# Fitting an antibody to the heme-binding domain of an algal nitrate reductase

A surface that mixes carboxylates with hydrophobic side chains poses a chemical problem. Covering the hydrophobic groups is favorable, but it can also strip water from the neighboring charges, which then need new partners. An antibody Fv faced such a surface on the cytochrome b5 heme-binding domain of nitrate reductase [NADH] from Volvox carteri.

Target sequence: PRQYTMEEVAAHNTEESCWFVHGGKVYDATPYLDEHPGGAESILIVAGADATDEFNSIHSSKAKAMLAQYYIGDLV

Starting Fv: VH: QVQLVQSGAEVKKPGASVKVSCKAFGYSITFSIIHWVRQAPGQGLEWVGWIYAYSGRIRYAQKFQGRVTMTRDTSISTAYMELSRLRSDDTAVYYCARAFWASPTYLDSWGQGTMVTVSS VL: DIQMTQSPSSVSASVGDRVTIACQASQYSYNPLNWYQQRPGKAPQLLIYAASTLQSGVPSRFSGSGSGTDFTLTINSLQPEDFATYYCQQLKNLIVTFGGGTKLEIK

Nothing was measured at the bench: all structures and effects on binding were computed predictions. Antibody residues carry the label HC (heavy chain) or LC (light chain) and are numbered sequentially along each chain, while unlabelled residues belong to the target. Each mutant was made from, and compared with, the current lead, meaning the best design up to that point.

## LC Pro32 to Asn

LC Pro32, in CDR-L1, rested against target Glu41. Given Asn here, the mutant was expected to surpass the starting design in binding, and it became the current lead. The Asn made no lasting contact, although HC Pro104 now reached Ser42. The benefit may have been indirect, with the loss of the rigid proline letting nearby loops settle differently.

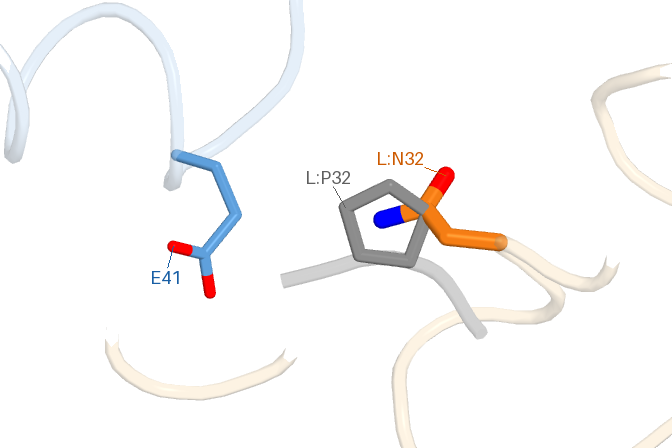
LC Pro32 to Asn beside target Glu41, with the old side chain gray, the new one orange and the target blue. Dashes in these pictures mark polar contacts in a single prediction; the text follows the consensus of the predictions, so the two can differ.

## LC Leu94 to Ala

In CDR-L3, LC Leu94 lay against Leu44 and Ile45, and its backbone hydrogen-bonded to Glu41. With Ala in place, the binder was predicted to underperform the current lead, so Leu stayed. The backbone bond survived but the hydrophobic contacts vanished, probably because a methyl group was too short to reach the target helix.

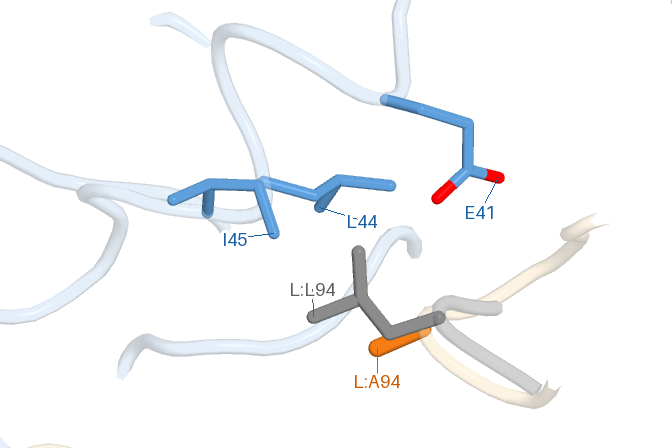
LC Leu94 to Ala, with target Glu41, Leu44 and Ile45.

## HC Tyr52 to Ser

HC Tyr52, in CDR-H2, covered Ile45 and Glu54 and hydrogen-bonded to the latter. It seemed that Ser left predicted affinity far lower, and the mutation was dropped. The mutant could not be placed reliably on the target, so its contacts were unknown. Loss of the ring's surface and reach was a plausible cause.

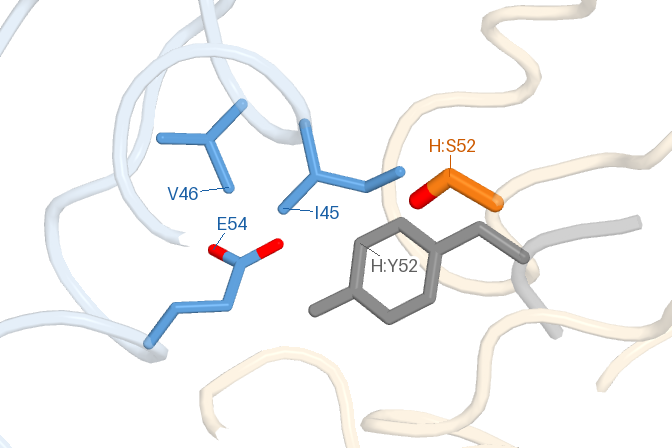
HC Tyr52 to Ser, with target Ile45, Val46 and Glu54.

## HC Arg57 to Thr

HC Arg57, also in CDR-H2, hydrogen-bonded to the backbone of Leu44, Ile45 and Ala47. Given Thr, the mutant was expected to fall short of the current lead in binding and was set aside. Thr held no persistent contact. Carbonyls near the end of a helix often lack partners, and the long Arg side chain was probably well placed to serve them.

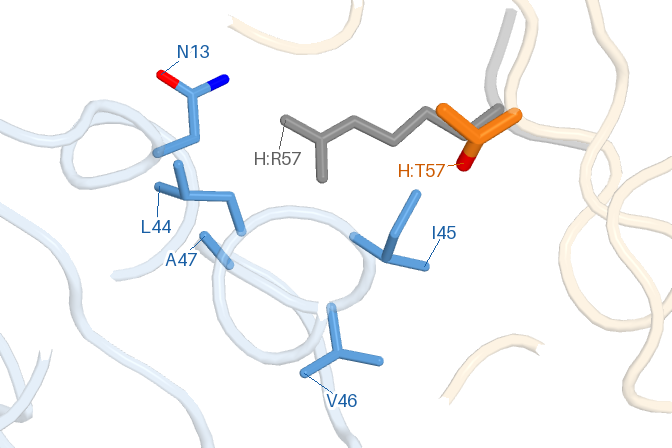
HC Arg57 to Thr, with target Asn13, Leu44, Ile45 and Ala47.

## LC Leu91 to Ile

LC Leu91, in CDR-L3, leaned on Glu41. With Ile in place, the modelled binder appeared to match the current lead, which was retained. Ile also touched Glu41, while HC Pro104 lost its contact with Ile45. Moving the branch point of the side chain apparently mattered little overall.

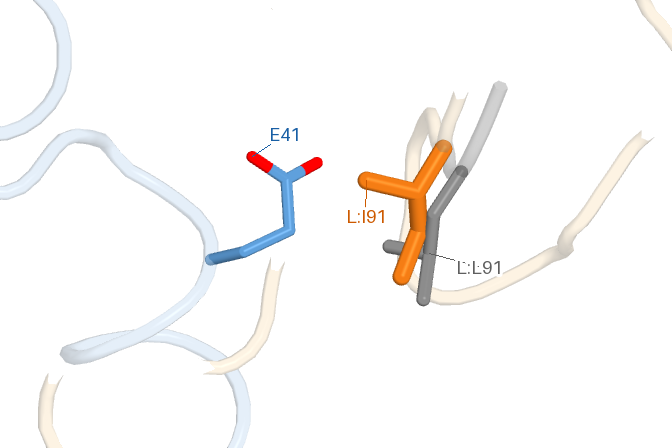
LC Leu91 to Ile, with target Glu41.

## LC Leu91 to Met

The same LC Leu91, lying against Glu41, was next changed to Met. This seemed to leave predicted affinity higher, and the mutant became the current lead. Met still touched Glu41, and HC Arg57 lost its bond to the Ala47 backbone, so the contacts did not explain the gain. An unbranched, flexible chain may simply have fitted the space more comfortably than Leu or Ile.

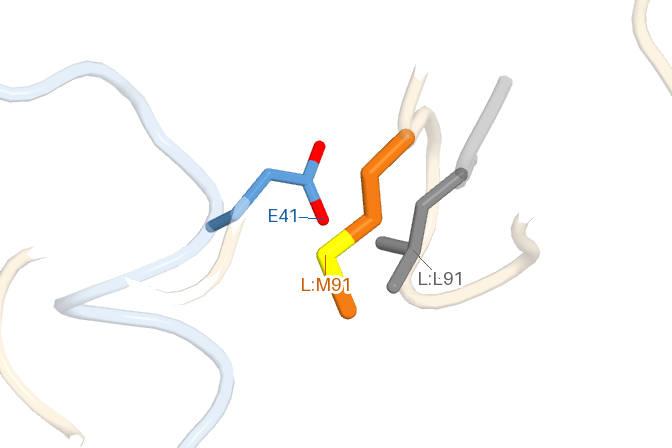
LC Leu91 to Met, with target Glu41.

## HC Tyr52 to Leu

HC Tyr52 still contacted Ile45 and Glu54, with a hydrogen bond to Glu54. Given Leu, the mutant was expected to fall far short of the current lead in binding, and Tyr was kept. Leu only grazed Ile45, Val46 and Glu54. Among other shifts, HC Trp101 gained contact with Ile45 as HC Pro104 lost it. Taken with the Ser mutant, this suggested that neither hydrophobic bulk nor a short hydroxyl side chain could replace the phenol ring.

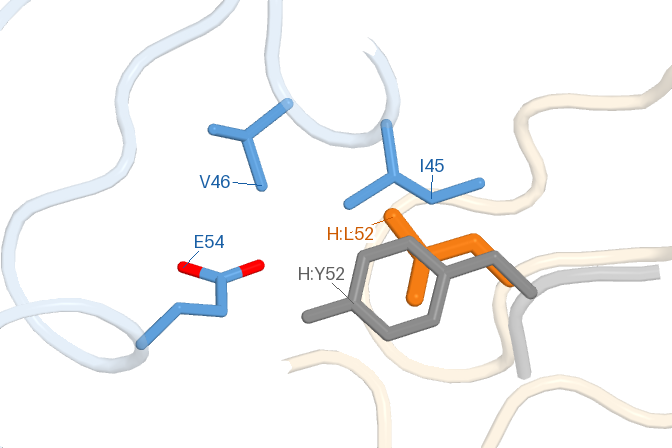
HC Tyr52 to Leu, with target Ile45, Val46 and Glu54.

## LC Asn93 to Asp

LC Asn93, in CDR-L3, touched and hydrogen-bonded to Glu15, while its backbone bonded to Glu41. With Asp in place, the binder was predicted to match the current lead, and the mutation was not adopted. The backbone bond remained, but the new negative charge sat near Glu15 and Glu41. Water may have screened the repulsion.

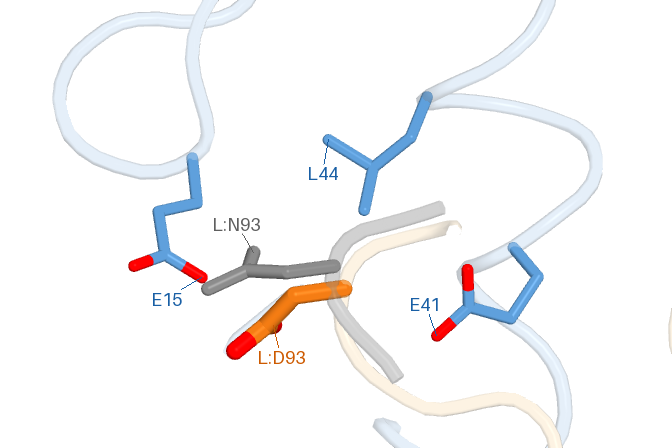
LC Asn93 to Asp, with target Glu15, Glu41 and Leu44.

## HC Ser32 to Tyr

HC Ser32, in CDR-H1, had no stable contact with the target. It seemed that Tyr left computed affinity higher, and this mutant became the current lead. Tyr did not engage the target either, but HC Trp101 gained a contact with Ser42. The larger side chain may have helped position CDR-H3 from within the antibody.

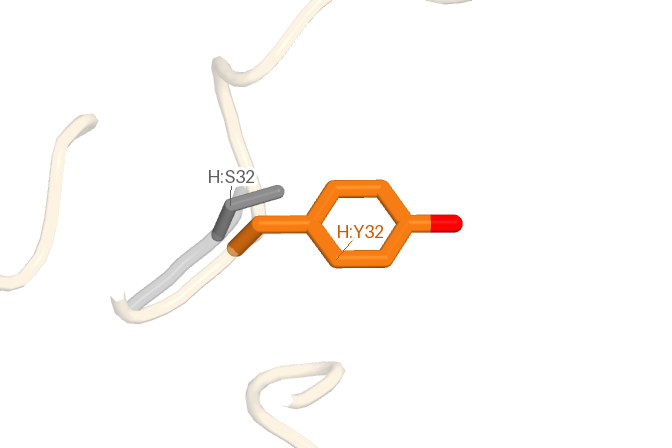
HC Ser32 to Tyr, with no target residue near enough to be drawn.

## HC Trp101 to Ser

HC Trp101, in CDR-H3, spread across Ser42, Val46, Glu54, Phe55 and Ile58, and hydrogen-bonded to Ser57 and the Glu54 backbone. Given Ser, the mutant was expected to bind far more weakly than the current lead and was discarded. The small side chain merely brushed Ser42 and Ile58. A new contact between HC Ala102 and Ile58 apparently could not make up for the broad face of the indole.

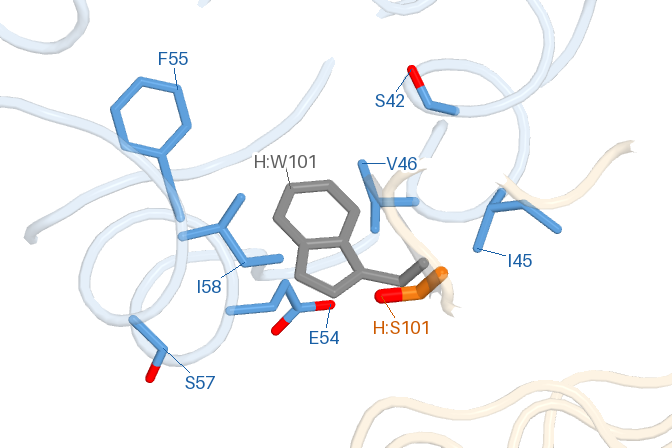
HC Trp101 to Ser, with target Ser42, Val46, Glu54, Phe55 and Ile58.

## HC Arg57 to Phe

In the current lead, HC Arg57 bonded to the backbone of Asn13, Leu44, Ile45 and Ala47. With Phe in place, the modelled binder appeared to underperform, so Arg stayed. The ring met Ala49 but could donate no hydrogen bonds, and HC Trp101 lost its links to Ser42 and Ser57. Bulk seemed a poor substitute for donor groups.

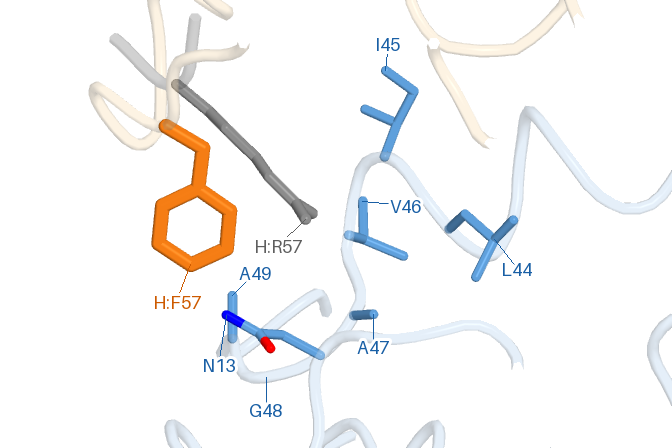
HC Arg57 to Phe, with target Asn13, Leu44, Ile45, Ala47 and Ala49.

## HC Arg57 to Gly

HC Arg57, with the same bonds to the target backbone, was then changed to Gly. Predicted affinity came out lower, and the current lead stood. Gly made no sustained contact, and HC Trp101 lost interactions with Ser42, Phe55 and Ser57. The Arg may therefore also have steadied the wider interface.

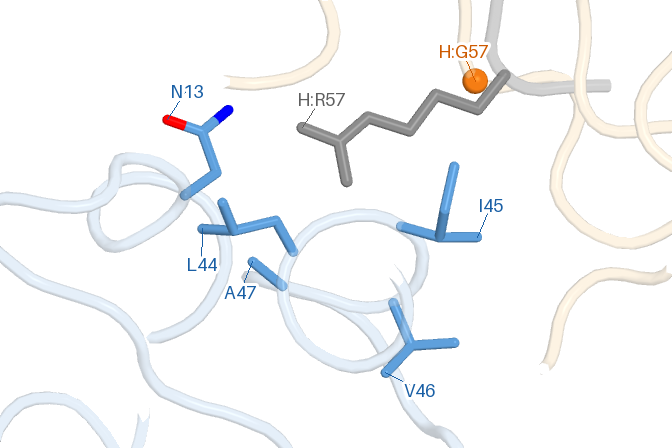
HC Arg57 to Gly, with target Asn13, Leu44, Ile45 and Ala47.

## HC Arg57 to Asn

Another mutation put an amide where HC Arg57 met the target backbone. Given Asn, the mutant was expected to trail the current lead in binding and was not kept. Asn made only glancing contact with Ile45, and HC Trp101 parted from Ser42 and Phe55, although LC Tyr30 gained a bond to Asp34. Asn could donate hydrogen bonds but probably lacked the reach.

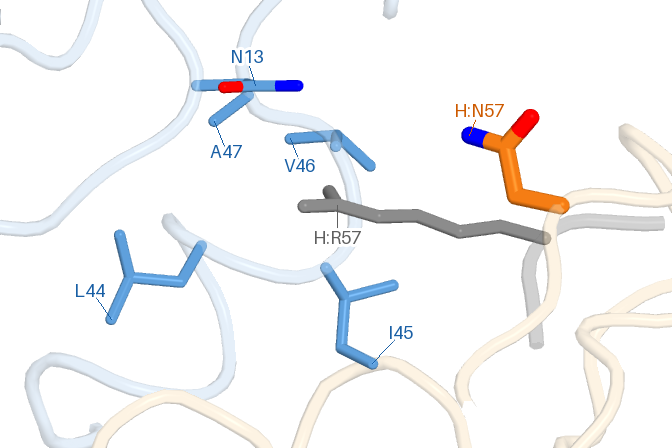
HC Arg57 to Asn, with target Asn13, Leu44, Ile45 and Ala47.

## LC Leu94 to Tyr

LC Leu94 still sat against Leu44 and Ile45, its backbone bonded to Glu41. With Tyr in place, the binder was predicted to equal the current lead, which remained unchanged. Tyr kept the Leu44 contact and the Glu41 bond, gave up Ile45, and hydrogen-bonded to the backbone of Asn13 and Leu44. LC Met91 lost touch with Glu41. The new polar contacts may have roughly offset the lost packing, something Ala could not do.

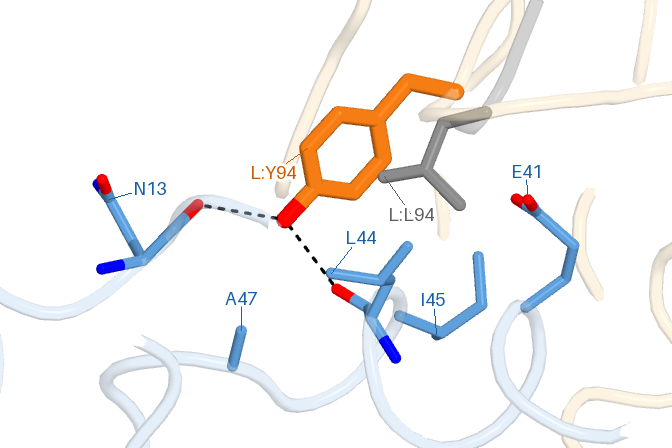
LC Leu94 to Tyr, with target Asn13, Glu41, Leu44 and Ile45.

## HC Trp101 to Arg

HC Trp101, spanning the patch around Val46, Glu54, Phe55 and Ile58, was changed to Arg. This seemed to leave predicted affinity far lower, and Trp was retained. Arg formed a salt bridge with Glu54, bonded to the Ser42 backbone and touched Ile45, but no longer covered Val46, Phe55 or Ile58. HC Phe31 and HC Tyr54 also lost packing against Asp53, as did HC Phe100 against Ile58. Charge pairing apparently could not repay the lost aromatic surface.

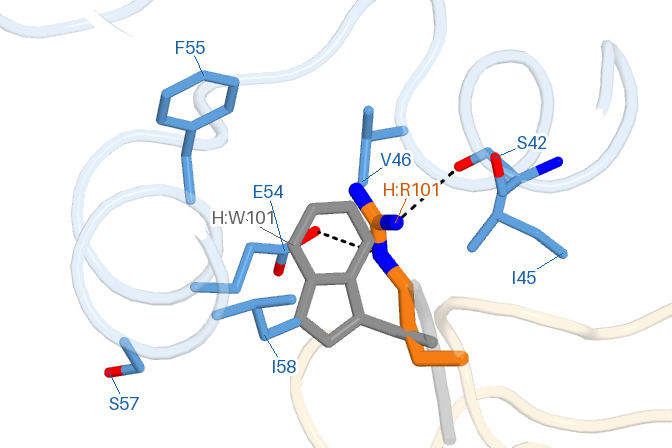
HC Trp101 to Arg, with target Ser42, Ile45, Val46, Glu54, Phe55 and Ile58.

## LC Tyr30 to Arg

LC Tyr30, in CDR-L1, rested on Pro37 and hydrogen-bonded to the Leu33 backbone. Given Arg, the mutant was expected to equal the current lead in binding and was not carried forward. Arg turned to Asp34, forming a salt bridge and bonding to its backbone. The old and new interactions were perhaps of similar worth.

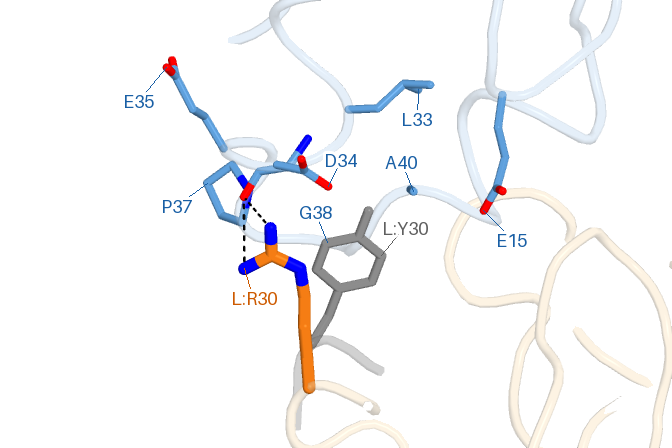
LC Tyr30 to Arg, with target Leu33, Asp34 and Pro37.

## The design with LC Pro32 to Asn, LC Leu91 to Met and HC Ser32 to Tyr

The best design overall combined these three mutations. It was predicted to bind far better than the starting Fv, though its interface was modelled with only moderate confidence.

Final Fv: VH: QVQLVQSGAEVKKPGASVKVSCKAFGYSITFYIIHWVRQAPGQGLEWVGWIYAYSGRIRYAQKFQGRVTMTRDTSISTAYMELSRLRSDDTAVYYCARAFWASPTYLDSWGQGTMVTVSS VL: DIQMTQSPSSVSASVGDRVTIACQASQYSYNNLNWYQQRPGKAPQLLIYAASTLQSGVPSRFSGSGSGTDFTLTINSLQPEDFATYYCQQMKNLIVTFGGGTKLEIK

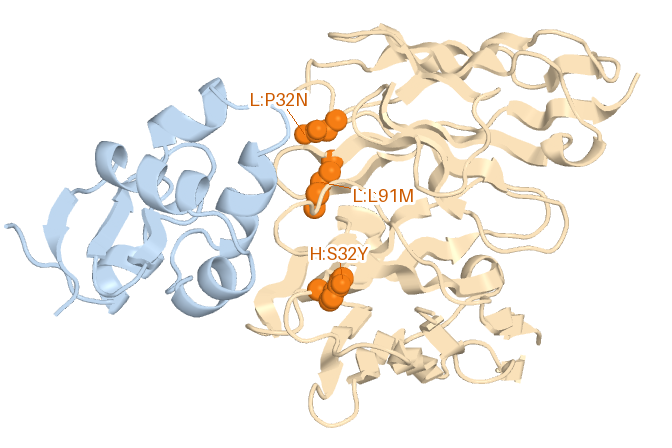
The whole final complex, with the target pale blue, the binder pale orange and the side chains that differ from the start as orange spheres.

## What this target wanted from a binder

The predictions favored an interface carried by the heavy chain. HC Trp101 supplied a broad aromatic face for Val46, Phe55 and Ile58, HC Tyr52 paired a ring over Ile45 with a hydrogen bond to Glu54, and HC Arg57 offered a long hydrogen-bond donor to the target backbone. In the light chain, position 94 needed enough size to reach Leu44, which either Leu or Tyr provided. Around this core, the predictions preferred a flexible Met at LC 91 beside Glu41, along with Asn at LC 32 and Tyr at HC 32, both of which probably acted indirectly.

The changes to avoid, by the same predictions, were shrinking the core side chains, trading the aromatic rings at HC 52 and HC 101 for aliphatic or charged groups, and removing the donors at HC 57. Acidic as the site was, new salt bridges brought no predicted gain, and shape, reach and backbone hydrogen bonds appeared to count for more than added positive charge.